# Tuning an antibody against a CGGC domain-containing protein

The target is a bacterial CGGC domain-containing protein: MARIVIIACKKVRDVTCISCMKCFKGIRERAGEFSRYQNEPLELVALGDCGDCPGLVMPKLALIKDLAKVLDSDFDVVHLGTCVVKATKTAQCPIDLEATARRIKEILGKEVVIGTHPW

The starting antibody Fv, numbered sequentially along each chain, is: VH: QVQLVQSGAEVKKPGASVKVSCKGSGYIFIALEIHWVRQAPGQRLEWIGEIQPGIGNIRYNQKFKGRVTLTVDISASTAYMELSSLRSEDTAVYYCARADFELENFDIWGQGTLVTVSS VL: DVVMTQSPLSLPVTPGEPASISCRSSQSLDDKYDPNNLNWYLQKPGQSPQLLIYGISKRDSGVPDRFSGSGSGTDFTLKISRVEAEDVGVYYCMQTYELPYTFGQGTKVEIK

Computed backbone of the complex, before any changes:
Amino acid sequence: MARIVIIACKKVRDVTCISCMKCFKGIRERAGEFSRYQNEPLELVALGDCGDCPGLVMPKLALIKDLAKVLDSDFDVVHLGTCVVKATKTAQCPIDLEATARRIKEILGKEVVIGTHPW
Amino acid sequence: QVQLVQSGAEVKKPGASVKVSCKGSGYIFIALEIHWVRQAPGQRLEWIGEIQPGIGNIRYNQKFKGRVTLTVDISASTAYMELSSLRSEDTAVYYCARADFELENFDIWGQGTLVTVSS
Amino acid sequence: DVVMTQSPLSLPVTPGEPASISCRSSQSLDDKYDPNNLNWYLQKPGQSPQLLIYGISKRDSGVPDRFSGSGSGTDFTLKISRVEAEDVGVYYCMQTYELPYTFGQGTKVEIK
């Protein structure tokens, strides 16, 4: 059983990939970075966003972790969405993907995958 | 059917400005980017810039810095490219193309607008 | 700017035969987290460009499976397994790795 949280780009999530439908397709098809889970059940514990520029990823993940404990819905892996990756390249997103991934692992004790769907 | 329909051909004198329109239909206009590309006679395609109507992001090729302005009219599902201080070397066919933010695929192109700059 | 260099610039073909077009970038287009950095377009005579391949190897909807893309680093290839008369035109690669996006010079494919 893989238990994951996805963090999407706030601006993309509200407009171009409304309600994160590309991530749901990727999960269903085990496509892109979800192919790592093709041989096991996958639970999406939470789907959130960066909270808008310059980003509130760390405080939002801390809240998600706390609520997950309260709801007995713990998770193992955080995915930083493909939409966040693209936003850092072409939409002036100030997020440093590698540094954020290190902070998540060090501070919250969760593994991080940079990427989600491949389309 | 998804399509981008551009305004008609223009003939301009050096130093003038031109404004080309690109009307999208058959899809959710604010969900996808509009890119502008030109092709001078016998030359390769040249990227001018992009605008994301829903997010408000605008990017320009530095080559055109200060001479190009990209705008949108969301209520009319129409993007505009204005090029000022025209020179004879700006004679080209100007295309609009849509793209998915994450794919940058340019999957639908307008029919092109010939802009001729002559004295 | 990333310079895209295509070869050959002219490619006369016999219908039914394979064709191969090379695209080389002035720097690596590899991105650890984003694979969507190289596209292929066909511009038929008198028409707008049309998408064939995006993300190096992904065919656009409706593109025949005789078209395939491959490559990594600085070297990319478009292959046509069996050229048909409708495949004539100018083929362009485009990088979307970094701004400004840039195109190759084009490869003119024509029936000999």

Every structure and outcome here is a computational prediction, untested in the lab.

## CDR-H3, CDR-H1 and CDR-L1

What does VH Phe101→Leu do, given that this CDR-H3 ring rests against the target's Val12, Lys86, Ala87 and Ala91?

Prediction: The substitution is expected to weaken binding, so the starting design remains the current lead. The mutant cannot be placed reliably on the target. Leucine is hydrophobic too, but probably fills this space less well than a flat ring.

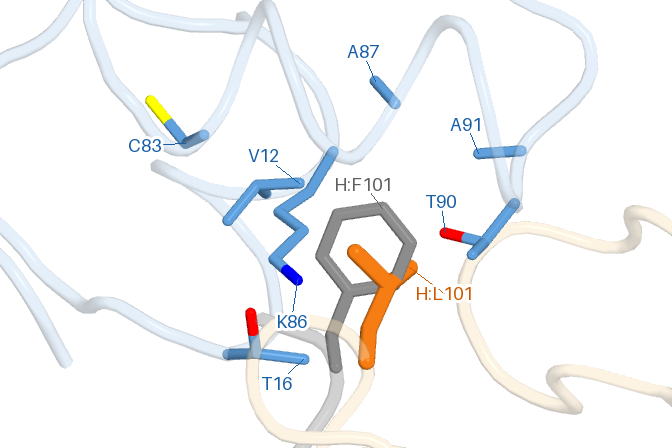
VH Phe101→Leu near target Val12, Lys86 and Ala91, with the old side chain gray, the new one orange and target residues blue. Only one of the repeated predictions is pictured each time, with dashes for its possible hydrogen bonds; the text goes by what most predictions agree on, which may be fewer bonds.

VH Ala31 grazes target Val15 and Thr16, while VL Lys32 forms a salt bridge with target Glu98. What follows from VH Ala31→Lys with VL Lys32→Asp?

Prediction: Modelled binding weakens sharply, leaving no dependable structure of the complex. Aspartate may repel Glu98, though the new VH lysine could also contribute.

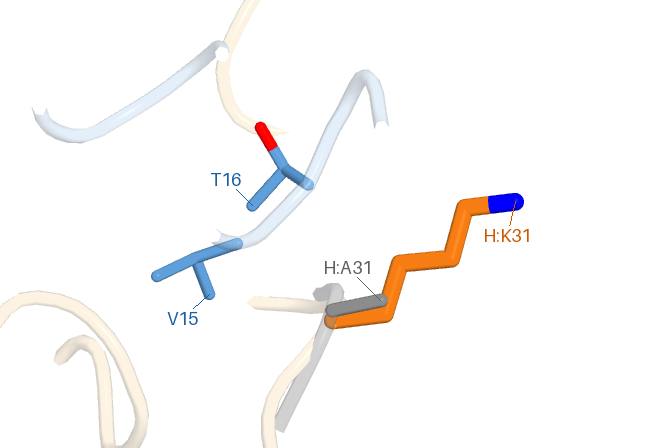
VH Ala31→Lys beside target Val15 and Thr16.

In CDR-L1, VL Asp31 pairs with target Lys89, and VL Tyr33 lies against target Val85, Glu98 and Ile114, hydrogen bonding to the glutamate. How do VL Asp31→Trp and Tyr33→Val fare together?

Prediction: They are predicted to weaken binding greatly, and the antibody's position becomes uncertain. Removing a charge, a ring and a hydroxyl likely undermines this loop's hold.

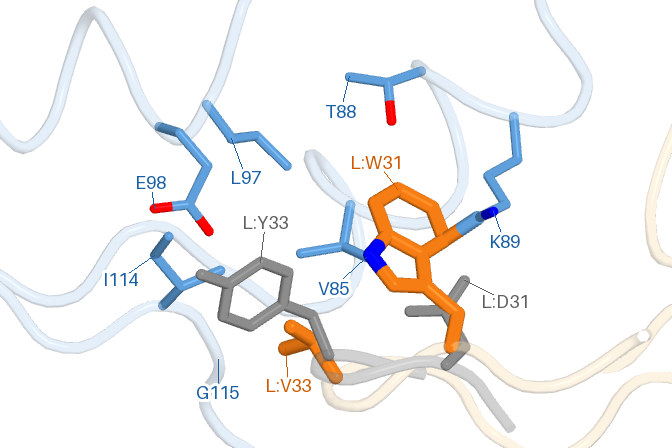
VL Tyr33→Val and Asp31→Trp near target Val85, Lys89, Glu98 and Ile114.

## CDR-H2 and the target's Val15 and Trp119

VH Gly54 only brushes target Val15. Does adding a side chain through VH Gly54→Lys matter?

Prediction: Computed binding is about the same, and glycine stays. The lysine leans on Val15, apparently with little net benefit.

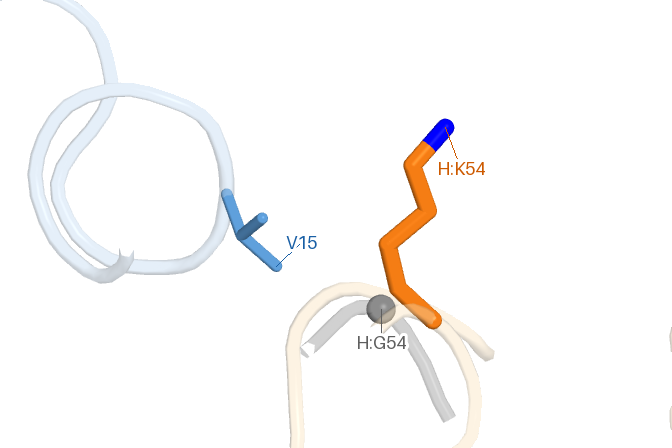
VH Gly54→Lys beside target Val15.

VH Leu103 sits against Trp119, the last residue of the target sequence. What about VH Leu103→Pro?

Prediction: Much weaker binding is expected, with no reliable bound arrangement. Proline has less reach and restricts the backbone, so it may both lose the tryptophan and distort CDR-H3.

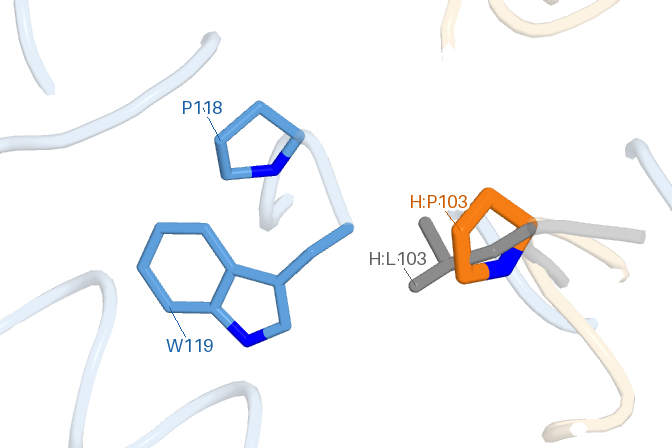
VH Leu103→Pro near target Pro118 and Trp119.

What if VH Leu103→Pro comes with VL Tyr97→Leu, replacing a tyrosine that skims target Lys89?

Prediction: This pair, too, is predicted to weaken binding severely, and its placement is unresolved. Proline alone does similar damage, so the effect of the VL substitution cannot be judged.

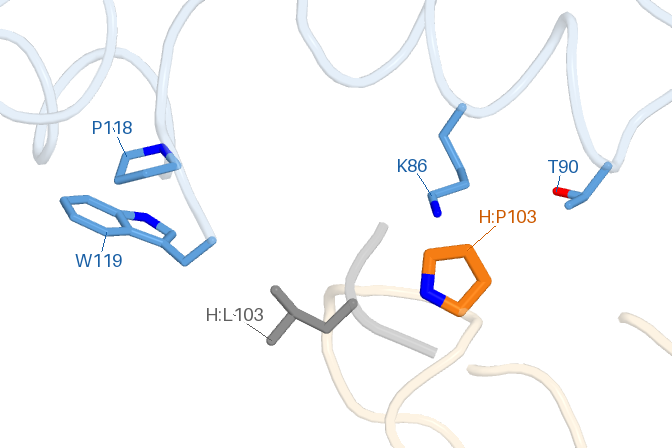
VH Leu103→Pro overlaid on the current lead's pose, near target Lys86, Thr90, Pro118 and Trp119.

In CDR-H2, VH Ile55 contacts target Lys11. How does VH Ile55→Phe compare?

Prediction: It is predicted to strengthen binding, and this mutant becomes the current lead. The ring reaches target Lys11, Val12 and Val15, plausibly covering more of that helix's nonpolar surface. Elsewhere, VH Glu102 gains contact with target Lys86, while VH Arg59 loses touch with target Ala91.

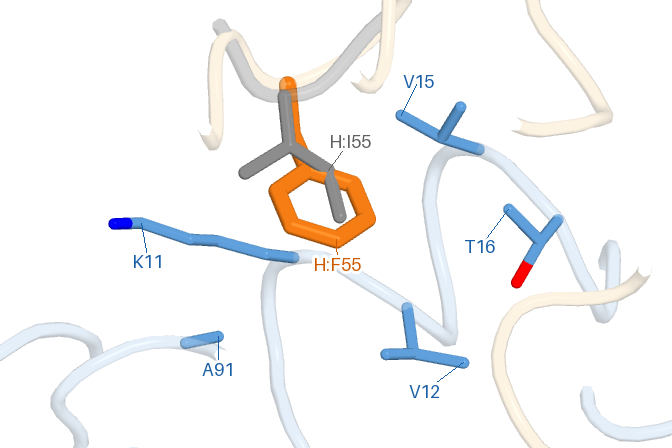
VH Ile55→Phe beside target Lys11, Val12 and Val15.

VH Phe55 now covers that helix, VL Lys58 hydrogen bonds to the backbone of target Pro118, and VH Leu32 and VL Leu99 make no consistent target contact. What comes of VH Leu32→Tyr and Phe55→Ile with VL Lys58→Arg and Leu99→Asp?

Prediction: Modelled binding strengthens, and all four substitutions enter the current lead. The restored VH Ile55 also reaches target Lys11, Val12 and Val15, so that coverage needs no ring. VL Arg58 merely grazes Pro118, and VH Arg59 trades its hydrogen bond to target Thr90 for packing. These contacts do not explain the gain.

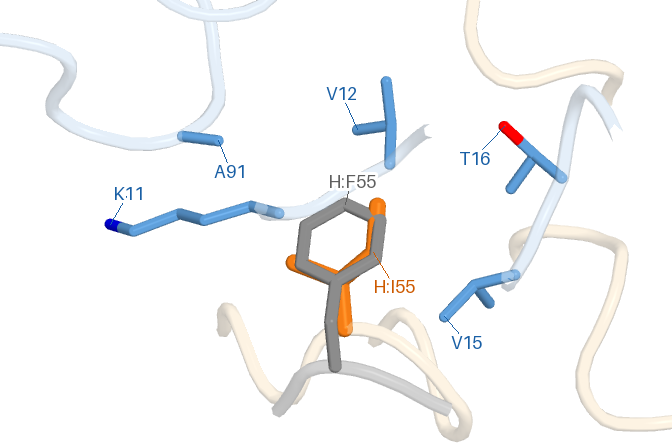
VH Phe55→Ile near target Lys11, Val12 and Val15.

## Around the target's Lys86 and Thr90

VH Ile30 and Ala31 lightly touch target Val15, and VL Tyr97 skims target Lys89. VH Phe101 nestles among target Val12, Thr16, Lys86, Ala87 and Ala91. What happens with VH Ile30→Leu, Ala31→Ile and Phe101→Tyr plus VL Tyr97→Asp?

Prediction: Binding is expected to weaken despite new contacts. VH Ile31 meets Thr16, VH Tyr101 hydrogen bonds to the Ala87 backbone, and VL Asp97 forms a salt bridge with Lys89. However, the ring loses Ala91 and VH Glu102 loses its hydrogen bond to target His117. One possibility is that a hydroxyl suits this partly nonpolar site poorly.

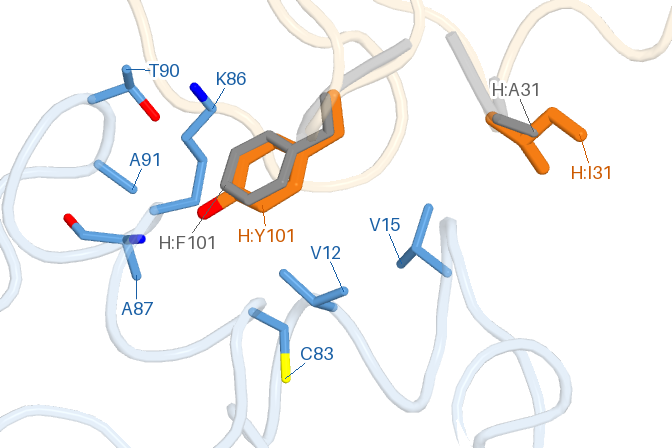
VH Phe101→Tyr and Ala31→Ile near target Val12, Val15, Ala87 and Ala91.

VH Arg59 rests on target Thr90, and VL Asn37 now only just reaches target Lys89. What is the effect of VH Arg59→Tyr with VL Asn37→Gln?

Prediction: Computed binding weakens greatly. The tyrosine contacts target Thr90, Ala91 and Gln92 and hydrogen bonds to the Thr90 backbone, while VH Asn57 loses its own bond to that backbone. VL Gln37 stays peripheral. This exchange hardly accounts for so large a drop.

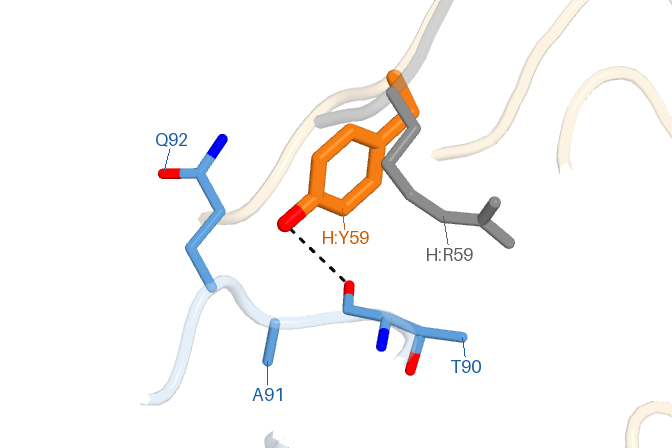
VH Arg59→Tyr beside target Thr90, Ala91 and Gln92.

VH Glu102 forms a salt bridge with target Lys22 and hydrogen bonds with target Cys83, Lys86 and His117. VL Asp34 pairs with target Lys86 and Lys89. What if both change along with their aromatic neighbors, through VH Phe101→His and Glu102→Ser with VL Tyr33→Ser and Asp34→Asn?

Prediction: The mutant is expected to bind far more weakly, and no trustworthy complex emerges. It probably suffers from losing both aromatic packing and acids that complement the target's lysines.

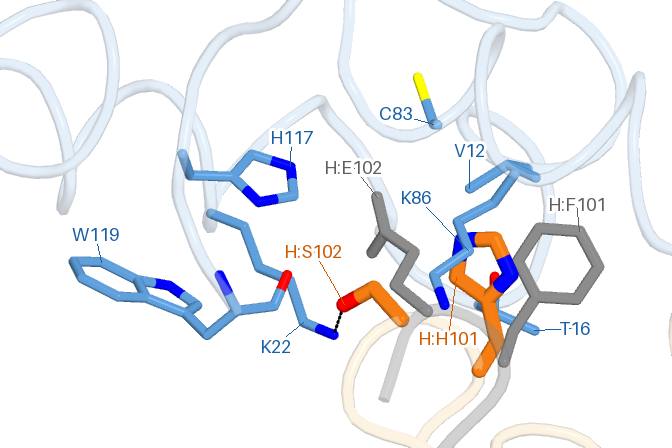
VH Phe101→His and Glu102→Ser near target Val12, Lys22, Lys86 and His117.

VH Ala31 and Gly54 lie at the edge of target Val15, while VH Phe101 and VL Tyr33 cover the patches around target Ala87 and Val85. How do VH Ala31→Asn, Gly54→Met and Phe101→Leu perform with VL Tyr33→His?

Prediction: Together they are predicted to weaken binding substantially. VH Asn31 and Met54 both settle against Val15, and VL His33 keeps the hydrogen bond to target Glu98, but VH Leu101 makes only glancing contacts. Extra packing at the rim seemingly cannot offset a loose center.

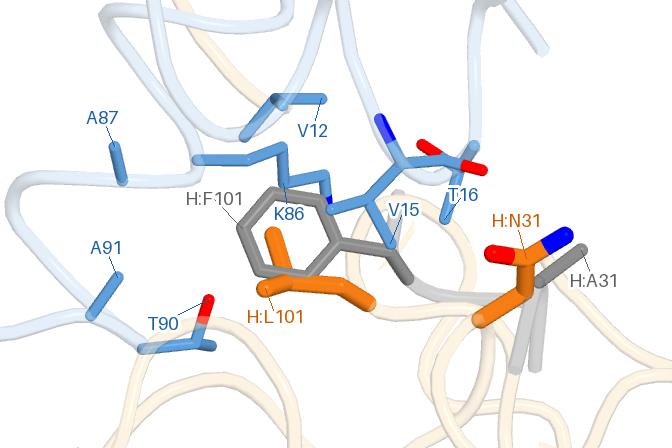
VH Phe101→Leu and Ala31→Asn near target Val12, Val15, Thr16 and Lys86.

## The rim and the charged contacts

VH Ile30 brushes target Val15, and VL Arg58 brushes target Pro118. Where do VH Ile30→Thr and VL Arg58→Ser take the design?

Prediction: Stronger binding is expected, and both substitutions join the current lead. The threonine still grazes Val15, while the serine has no lasting target contact. VH Glu102 gains packing with target Thr82 and loses its bond to target His117, suggesting that bond is dispensable. Smaller polar residues may suit the rim, but the contacts offer no clear cause.

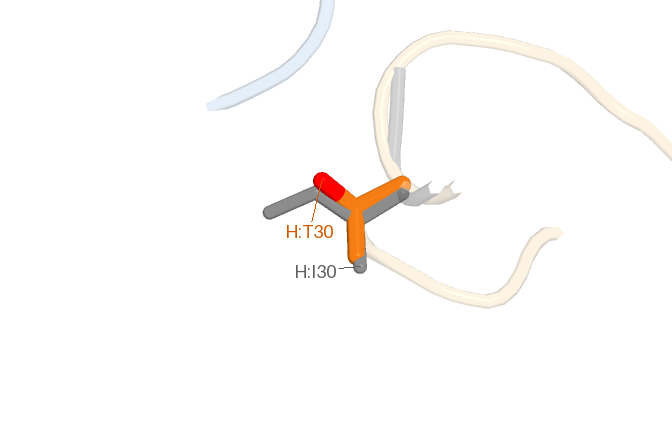
VH Ile30→Thr, with no target residue close enough to be drawn.

VH Gly54 borders target Val15, and VH Ile55 contacts target Lys11 and Val15. VH Asp100 and VL Lys32 form salt bridges with target Lys22 and Glu98, respectively. What results from VH Gly54→Tyr, Ile55→His and Asp100→Leu with VL Lys32→Gln?

Prediction: Modelled binding weakens steeply, with no well-defined placement on the target. Lost charge pairing is a plausible cause, although the CDR-H2 substitutions may share the blame.

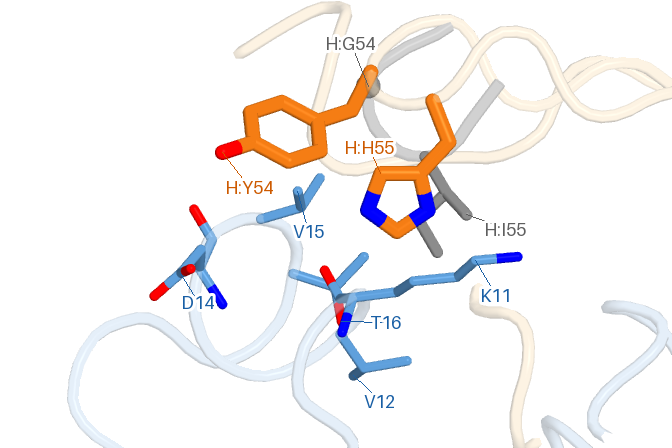
VH Ile55→His and Gly54→Tyr overlaid on the current lead's pose, near target Lys11, Asp14 and Val15.

VH Glu33 skims target Thr90, VH Phe101 fills its site by target Val12, VH Leu103 meets target Trp119, and VL Asp31 pairs with target Lys89. How about VH Glu33→Gln, Phe101→Leu and Leu103→Val with VL Asp31→Met?

Prediction: The combination is predicted to weaken binding. VH Val103 keeps Trp119, but VH Leu101 engages Thr90 instead of the ring's former partners. VL Met31 makes no stable contact, and VL Asp34 also lets go of Lys89. Both the altered packing and the lost salt bridges probably matter.

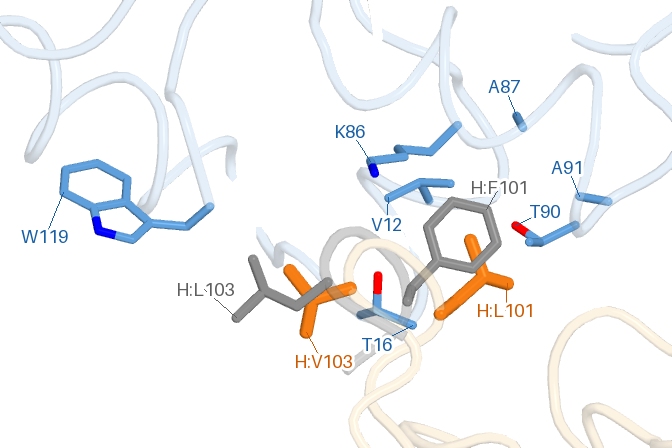
VH Phe101→Leu and Leu103→Val near target Val12, Thr90 and Trp119.

VH Thr30 and Glu104 graze target Val15 and Thr90, respectively, VH Ile55 rests on target Lys11 and Val15, and VL Leu38 has no regular target partner. What do VH Thr30→Ile, Ile55→Leu and Glu104→Gln do alongside VL Leu38→Phe?

Prediction: Weaker binding is expected. VH Leu55 covers target Lys11, Val12 and Val15, but packing is lost between VH Glu102 and target Thr82, and between VL Asp34 and target Lys86. The substitutions may subtly shift how the loops sit.

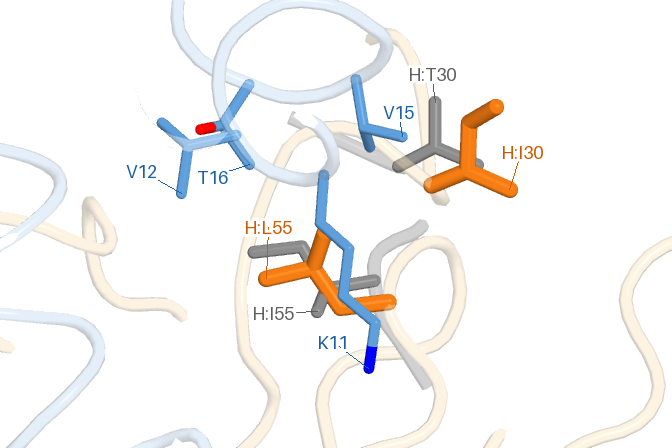
VH Ile55→Leu and Thr30→Ile near target Lys11, Val12 and Val15.

## The whole interface

The best design carries VH Ile30→Thr and Leu32→Tyr with VL Lys58→Ser and Leu99→Asp, and is predicted to bind far more strongly than the start: VH: QVQLVQSGAEVKKPGASVKVSCKGSGYIFTAYEIHWVRQAPGQRLEWIGEIQPGIGNIRYNQKFKGRVTLTVDISASTAYMELSSLRSEDTAVYYCARADFELENFDIWGQGTLVTVSS VL: DVVMTQSPLSLPVTPGEPASISCRSSQSLDDKYDPNNLNWYLQKPGQSPQLLIYGISSRDSGVPDRFSGSGSGTDFTLKISRVEAEDVGVYYCMQTYEDPYTFGQGTKVEIK

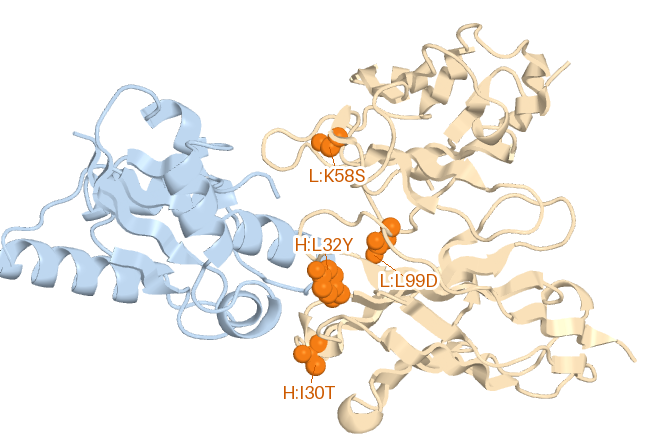
The final complex, with the target pale blue, the antibody pale orange and side chains that differ from the start as orange spheres.

None of these substitutions makes a firm target contact, and none is tested alone. The predictions favor preserving the core while varying its surroundings.

In CDR-H3, that means a phenyl ring at VH 101 between the target's Val12 and Ala87, acids at VH 100 and 102 facing target Lys22, and leucine at VH 103 against target Trp119. In CDR-H2, they favor a hydrophobic VH 55 beside target Lys11 and Val15, with VH Asn57 and Arg59 at target Thr90. In CDR-L1, they favor aspartates at VL 31 and 34 for the target's Lys86 and Lys89 patch, lysine at VL 32 for target Glu98, and tyrosine at VL 33 across target Val85, Glu98 and Ile114.

They argue against leucine at VH 101, proline at VH 103 and, judging from combined substitutions, removing the charged partners. Added contacts alone are no assurance of stronger predicted binding.